User: The target is the gamma-butyrobetaine hydroxylase-like N-terminal domain-containing protein from Planctomycetia.

Target sequence: MDAPKSIEASRDDRELRITWNDGHQSAYGFKYLREQCQCAQCVDEITGELLLDPDSVPTDIQINDAKLVGNYALKIIWSNGHDTGLYTWIRLRELCHSSTGQQPPTGTDD

Starting nanobody binder, numbered sequentially along the chain: QVKLEESGGGLVQAGGSLRLSCAASGRTSSIDEVGWFRQTPGKERELVAAIEMSDGDAHYADSVKGRFTISRDNAKSTVYLQMNSLKPEDTAVYYCAALLRRPLALYWGPGTQVTVSS

This is the structural model for those sequences.
């Protein structure tokens, strides 16, 4: 359960899809995923305060590139130039769990 | 789709060597990066080494630098991990993973056991 079984992005649907080892499946809109970045530019590493302005993230943002990095992480390079975002496997799982029924971007972009 | 199969695992004495292979099939020309990961029971998978398929550029976890070498053979769609000077703490299940960037996708092999006895 610690690592995803597979990760697949859809440019047309603008979402990242994850199949986990227990068979659970989740999907994250690219804008939502970008807003959940925990790098030092986006979140104060001491206080946990959100530094990122969500309105600064384009609704049509795309994943331009990615790299396997460090212990248990995927680095994502976004189309708006943001390239410091690391997503650990644990973080991605937490986002799937915490996004159930409380995912703000789903209700506001229609 | 990409399918990955690891081979070359087994039991080896401390100080010994093993060479792991990760053979890819399917959309192999679309694979941008291949990584080797390892996992011990109760812990998360950790990246050991990764190689860029286009130019062979590689990077390594600090715990294996100087002992492990990742390499590729694009004609065979295969990535290797040469593991030298093995230590008991290298005991783990080793997985290869293929990263495709456009669009982003990540696929895993089923894993191969490496056991290093003292």
């Amino acid at each position: 359960m610690d690592a995803p079984k597979s990760i697949e992005a859809s440019r047309d649907d603008r979402e990242l899809r994850i199949t986990w080892n227990d068979g659970h499946q989740s999907a994250y809109g690219f804008k939502y995923l970008r807003e959940q970045c925990q790098c030092a530019q986006c979140v104060d590493e001491i206080t946990g305060e959100l530094l990122l302005d969500p309105d600064s993230v384009p609704t049509d943002i795309q994943i331009n590139d990615a790299k396997l990095v460090g212990n248990y992480a995927l680095k994502i390079i976004w189309s708006n130039g943001h390239d410091t975002g690391l997503y650990t496997w644990i973080r991605l799982r937490e986002l799937c769990h915490s996004s159930t029924g409380q995912q703000p971007p789903t209700g506001t972009d229609d | 789709q990409v399918k990955l199969e690891e081979s070359g695992g087994g039991l080896v004495q401390a100080g010994g060597s093993l060479r792991l292979s990760c053979a890819a099939s399917g959309r192999t020309s679309s694979i941008d990066e291949v990584g080797w990961f390892r996992q011990t029971p109760g812990k998360e998978r950790e990246l050991v080494a990764a190689i860029e398929m286009s130019d062979g550029d590689a990077h390594y976890a600090d715990s294996v630098k100087g002992r492990f070498t990742i390499s590729r053979d694009n004609a065979k769609s295969t990535v290797y991990l040469q593991m030298n000077s093995l230590k008991p703490e290298d005991t783990a299940v080793y997985y290869c993973a293929a990263l495709l960037r456009r669009p982003l996708a990540l696929y895993w092999g089923p894993g191969t056991q490496v056991t290093v006895s003292s």

Reply: All structures and binding outcomes here are computed predictions, not measurements.

User: Tell me plainly whether G35Y+R101M helps or harms binding.

Reply: It is predicted to help, and becomes the running best. In the binder's CDR1, G35 only grazes target L68, whereas Y35 packs against it and hydrogen-bonds to its backbone, contacts that binder E33 now gives up. In CDR3, R101 has a salt bridge to target D65 and a hydrogen bond to the A66 backbone, but sits near the positive K67. M101 simply rests on D65. Better coverage of L68 and relief of repulsion may both contribute, though their effects can't be separated.

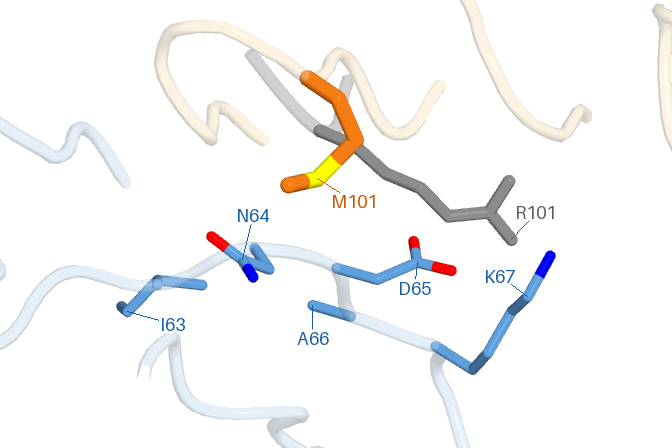
R101M beside target D65, A66 and K67, with the old side chain gray, the new one orange and target residues blue. Only one of the repeated predictions is pictured each time, with dashes for its possible hydrogen bonds; the discussion ignores those that don't recur across predictions.

User: Is Y35W+P103I worth synthesizing if my goal is tighter binding?

Reply: No, it is predicted to bind far worse, with no reliable docked arrangement. Tryptophan is bulkier than Y35 and lacks its hydroxyl, which may spoil the fit at target L68. P103 hardly reaches target A9, but proline could be holding CDR3 in shape. Either substitution might be responsible.

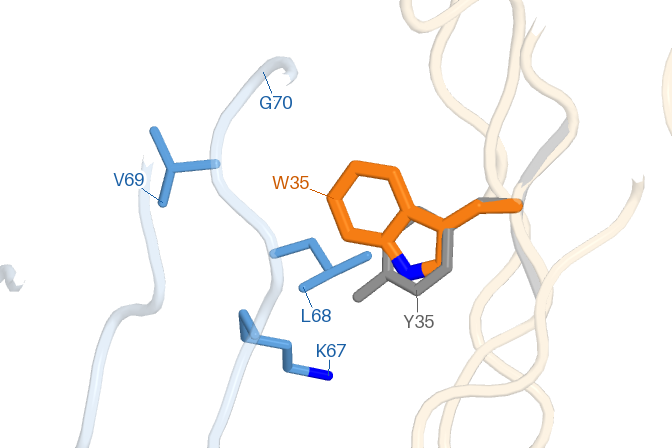
Y35W laid onto the earlier design's pose, near target K67, L68 and V69.

User: Does E33H weaken or strengthen binding?

Reply: It strengthens predicted binding and joins the running best. In CDR1, E33 just brushes target K67, and H33 just brushes A66 and K67, while binder E52 loses its salt bridge to K67. These contacts don't explain the gain. Removing a negative charge near target D65 is one possibility.

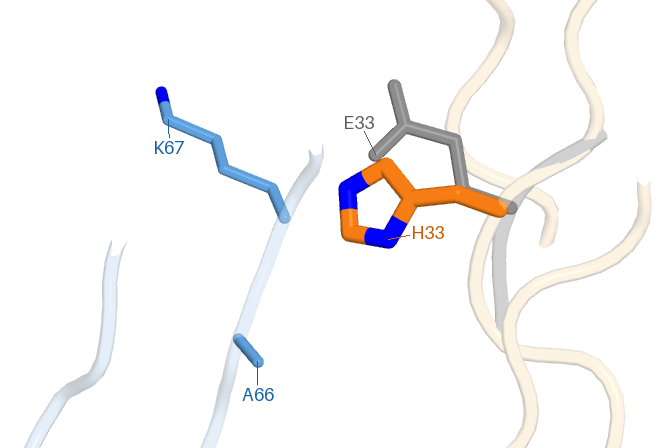
E33H beside target A66 and K67.

User: True or false: Y35W+L106F would boost affinity.

Reply: False; predicted affinity falls sharply, and the model cannot place the binder with confidence. L106, in CDR3, packs on target I7 and pairs with it backbone to backbone, something phenylalanine could also do in principle. Y35W appears in both failed candidates, so suspicion leans toward the disturbed contact with target L68.

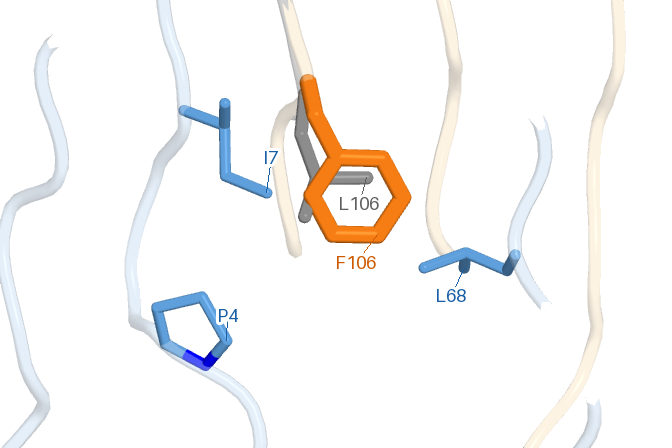
L106F near target P4, I7 and L68.

User: Claim: D32N+L106I is a better binder than the running best. Agree or disagree?

Reply: Disagree; it is predicted to be much worse. In CDR1, N32 removes the repulsion between D32 and target D65. I106 keeps the backbone bond and packing with target I7 and also reaches L68. However, binder L104 shifts from target I7 to A9, and binder Y107 loses its hydrogen bond to target E8. Isoleucine branches close to the backbone and may nudge CDR3 along this strand, but the contacts hardly account for so large a drop.

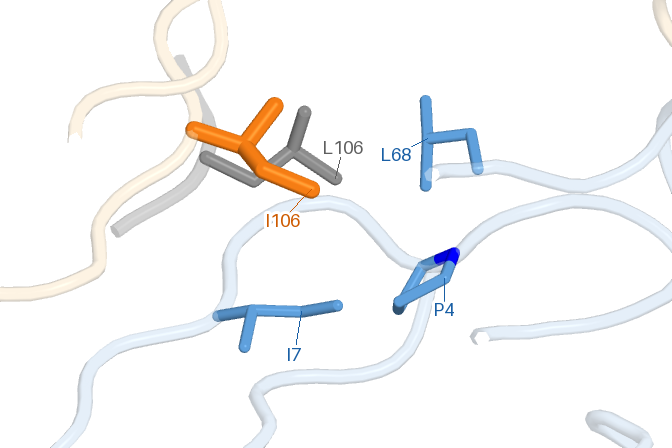
L106I near target P4, I7 and L68.

User: Does H33E+A105G help or harm?

Reply: It harms predicted binding. Binder E33 and E52 both gain salt bridges to target K67, which H33 only skims, so added charge pairs don't guarantee improvement. In CDR3, A105 packs on target E8, while G105 scarcely meets I7 or E8 and may loosen the backbone. Undoing the helpful E33H plausibly explains some of the loss.

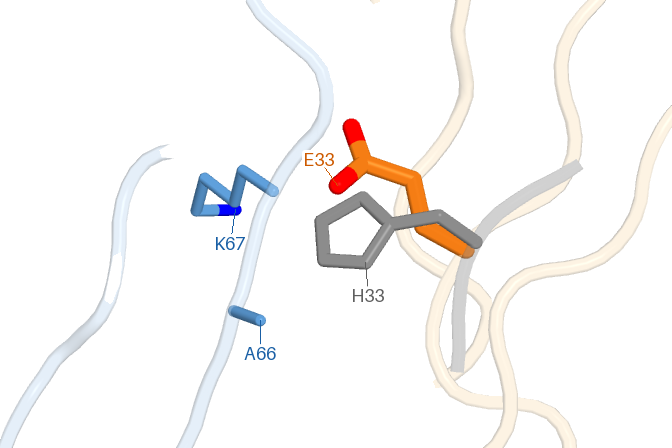
H33E beside target A66 and K67.

User: Would P103W+L104F be worth making for tighter binding?

Reply: No, the prediction is far worse, and no dependable complex emerges. In the running best, P103 rests on target A9. L104 forms a backbone hydrogen bond with A9 and packs among target I7, I63 and A66. Two aromatic rings may overcrowd this hydrophobic patch, or losing proline may reshape CDR3.

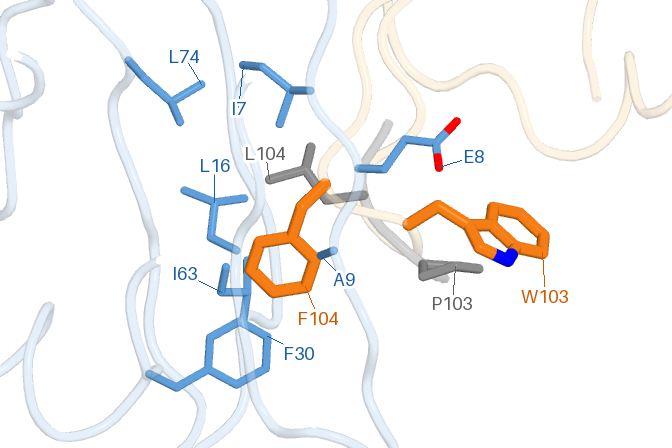
P103W+L104F laid onto the earlier design's pose, near target I7, A9, L16 and I63.

User: Does L104D+L106F strengthen binding or weaken it?

Reply: It greatly weakens predicted binding, leaving the binder's position uncertain. Aspartate would put a charge where L104 meets the nonpolar target residues I7, I63 and A66, and burying a charge without a partner is costly. That makes L104D the likelier cause, although F106 also alters the side chain lying on I7.

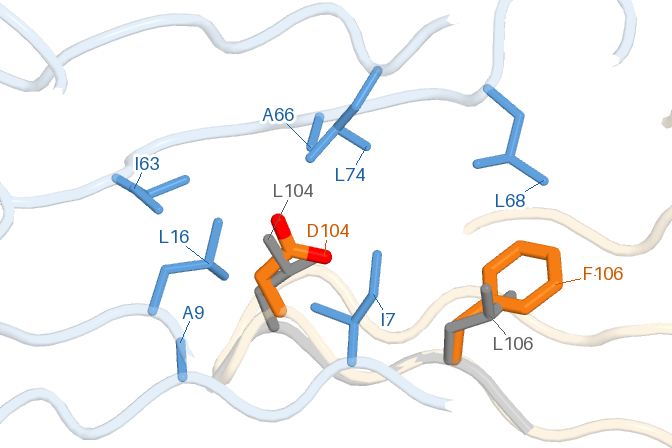
L104D+L106F laid onto the earlier design's pose, near target I7, I63, A66 and L68.

User: True or false: Y35F+L104M would raise affinity.

Reply: False; expected affinity drops steeply, with no trustworthy binding mode. Both substitutions look mild, but F35 lacks the hydroxyl that tyrosine can offer the target's L68 backbone. M104 swaps a branched side chain for a more flexible one against target I63 and A66. Either site may demand a precise fit.

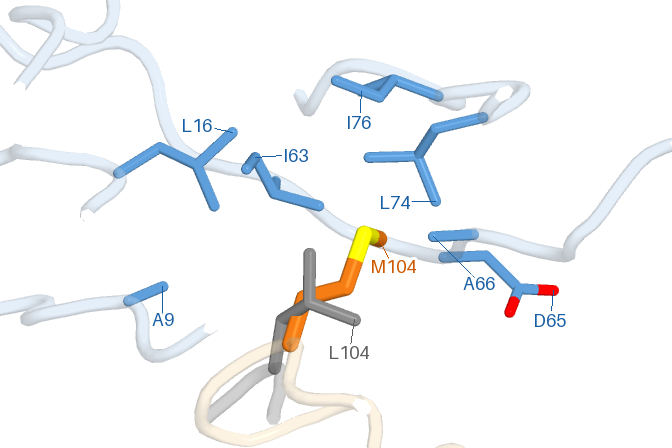
L104M laid onto the earlier design's pose, near target A9, I63 and A66.

User: Claim: D32E+M101V beats the running best. Agree or disagree?

Reply: Agree, it is predicted to bind better, and both substitutions carry forward. D32 sits near the like-charged target D65, whereas E32 keeps the charge but makes no lasting target contact. V101 packs on D65 as M101 does, with a shorter side chain, and binder H33 gains a hydrogen bond to the target's A66 backbone. Less repulsion and a closer fit could each matter.

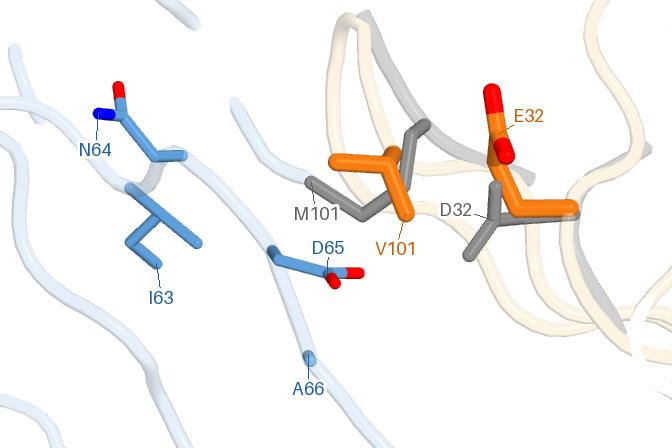
D32E+M101V near target N64, D65 and A66.

User: Plainly, does L99M+L106F help or harm?

Reply: It helps in the prediction and becomes the running best. In CDR3, L99 packs on target A66 and K67, while M99 covers A66 and L68. F106 retains the backbone bond and packing with target I7 and extends to L68. Binder Y107 gains packing on target E8, and binder H33 and L104 on D65, though L104 leaves target I7 and binder W108 leaves target A3. Enclosing L68 in hydrophobic side chains may drive the gain. The earlier failures containing L106F now point more toward its partners, unless F106 needs this new setting.

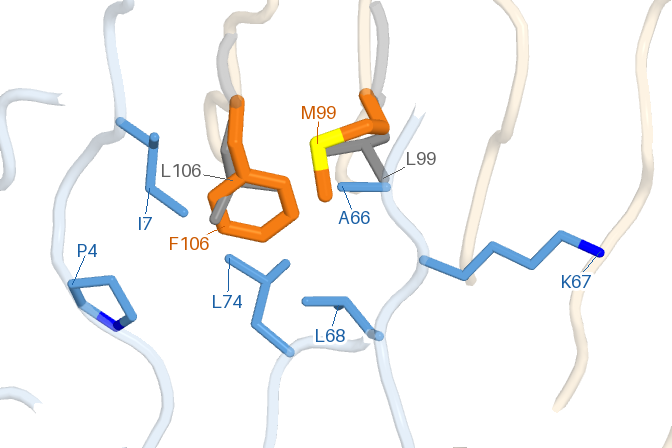
L99M+L106F near target I7, A66, K67 and L68.

User: Is Y35F+P103S worth synthesizing for tighter binding?

Reply: No, it is expected to bind far worse, and its docking is unreliable. F35 again forfeits the hydroxyl at target L68. P103 makes only glancing contact with target A9, so any cost of serine might come from a floppier CDR3. The pair doesn't reveal which matters more.

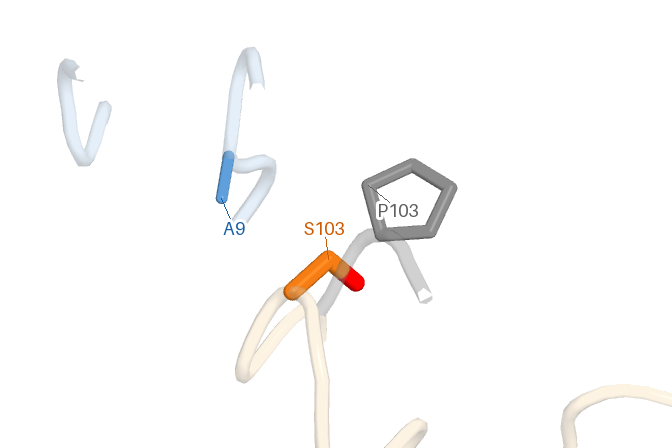
P103S laid onto the earlier design's pose, beside target A9.

User: Does Y35G+A105S weaken or strengthen binding?

Reply: It weakens predicted binding drastically, with no convincing complex. Glycine removes Y35's packing and hydrogen bond at target L68. The starting binder docks with G35, but there its E33 supplies those contacts, so later designs may have come to depend on tyrosine. S105 adds a hydroxyl where A105 lightly touches target I7 and E8, and its share is unknown.

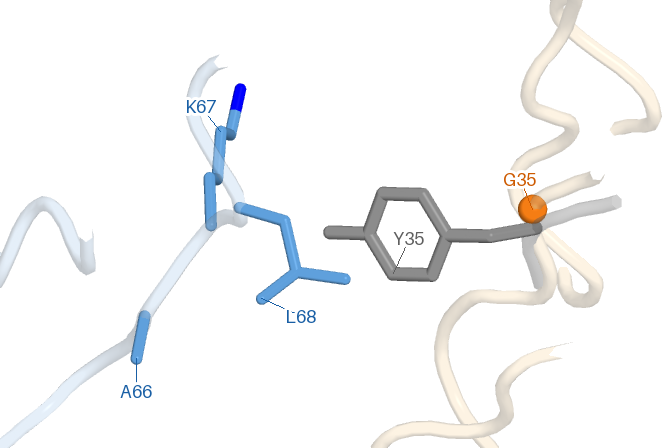
Y35G near target A66, K67 and L68.

User: True or false: Y35M would improve affinity.

Reply: False; predicted affinity plunges, and no placement is credible. Because this substitution comes alone, the loss belongs to position 35. Methionine is hydrophobic, but has neither the flat ring that lies on target L68 nor a hydroxyl for its backbone. Hydrophobicity alone seems insufficient here.

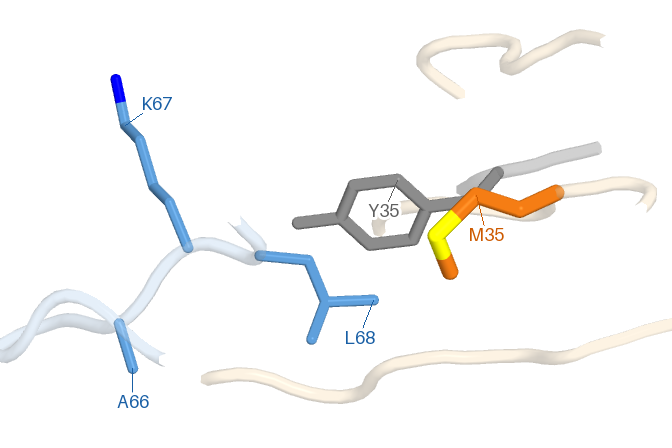
Y35M near target A66, K67 and L68.

User: Claim: H33W+F106Q binds better than the running best. Agree or disagree?

Reply: Disagree; it is predicted to bind far worse, without a well-defined pose. H33 now hydrogen-bonds to target D65 and the A66 backbone and packs on D65 and K67, an arrangement the larger tryptophan may not match. Q106 puts a polar amide where phenylalanine covers target I7 and L68. Both could be costly.

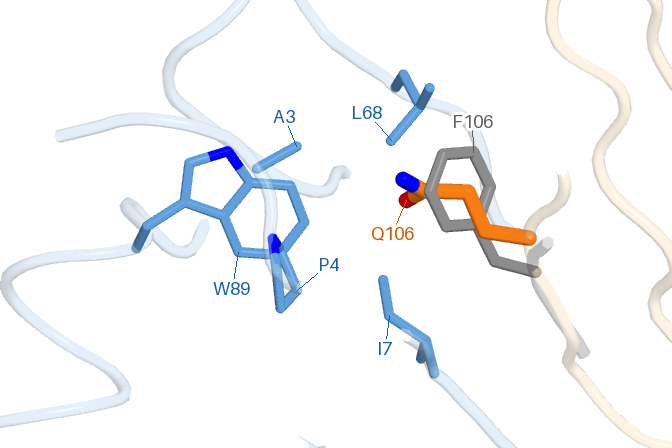
F106Q near target P4, I7 and L68.

User: Tell me whether Y35L+A105S helps or harms.

Reply: It harms predicted binding severely, and the model finds no firm docking. Leucine might pack on target L68, but its side chain cannot supply Y35's hydrogen bond. Given the Y35M result, that seems the likelier problem, although S105 beside target I7 and E8 isn't cleared.

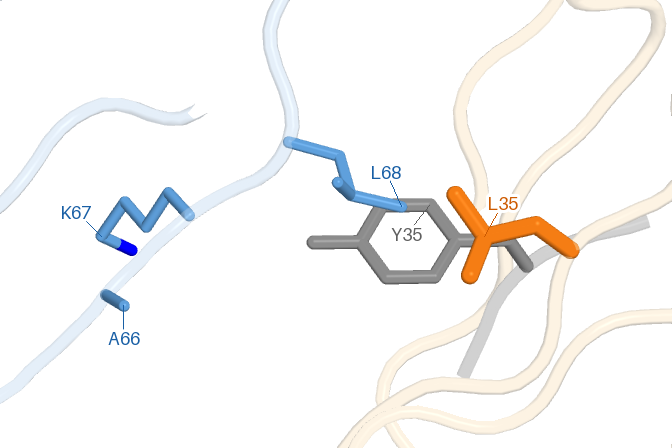
Y35L near target A66, K67 and L68.

User: Which design is best overall, and what does this target want from a binder?

Reply: The best carries D32E+E33H+G35Y+L99M+R101V+L106F. It is predicted to bind far better than the starting nanobody, with a confidently modelled interface.

Final sequence: QVKLEESGGGLVQAGGSLRLSCAASGRTSSIEHVYWFRQTPGKERELVAAIEMSDGDAHYADSVKGRFTISRDNAKSTVYLQMNSLKPEDTAVYYCAAMLVRPLAFYWGPGTQVTVSS

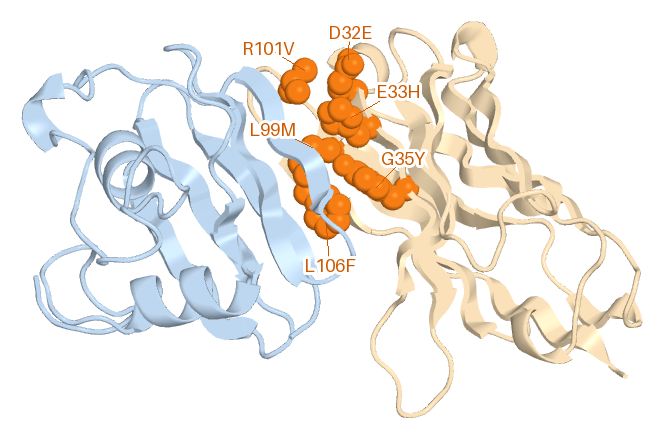
The whole final complex, with the target pale blue, the binder pale orange and side chains that differ from the start as orange spheres.

The predictions favor a binder that grips two stretches of target strand. Around target L68, they favor tyrosine at binder position 35, for both packing and a backbone hydrogen bond, surrounded by hydrophobic F37, M99 and F106. At target D65 and A66, they favor a hydrogen-bonding histidine at 33 and a compact, uncharged valine at 101, while binder E52 pairs with target K67.

Along target I7 to A9, the favored designs keep the backbone hydrogen bonds from binder positions 104 and 106. They have leucine at 104 against target I63 and A66, and leucine or phenylalanine at 106 over I7. Binder Y107 bonds to target E8, and W108 to the target's P4 backbone.

The predictions argue against replacing Y35 and, less firmly, against like charges close to target D65 or K67. Changing P103, L104 or A105, or placing isoleucine or glutamine at 106, also looks risky, although those substitutions appear only in pairs and their individual costs remain uncertain.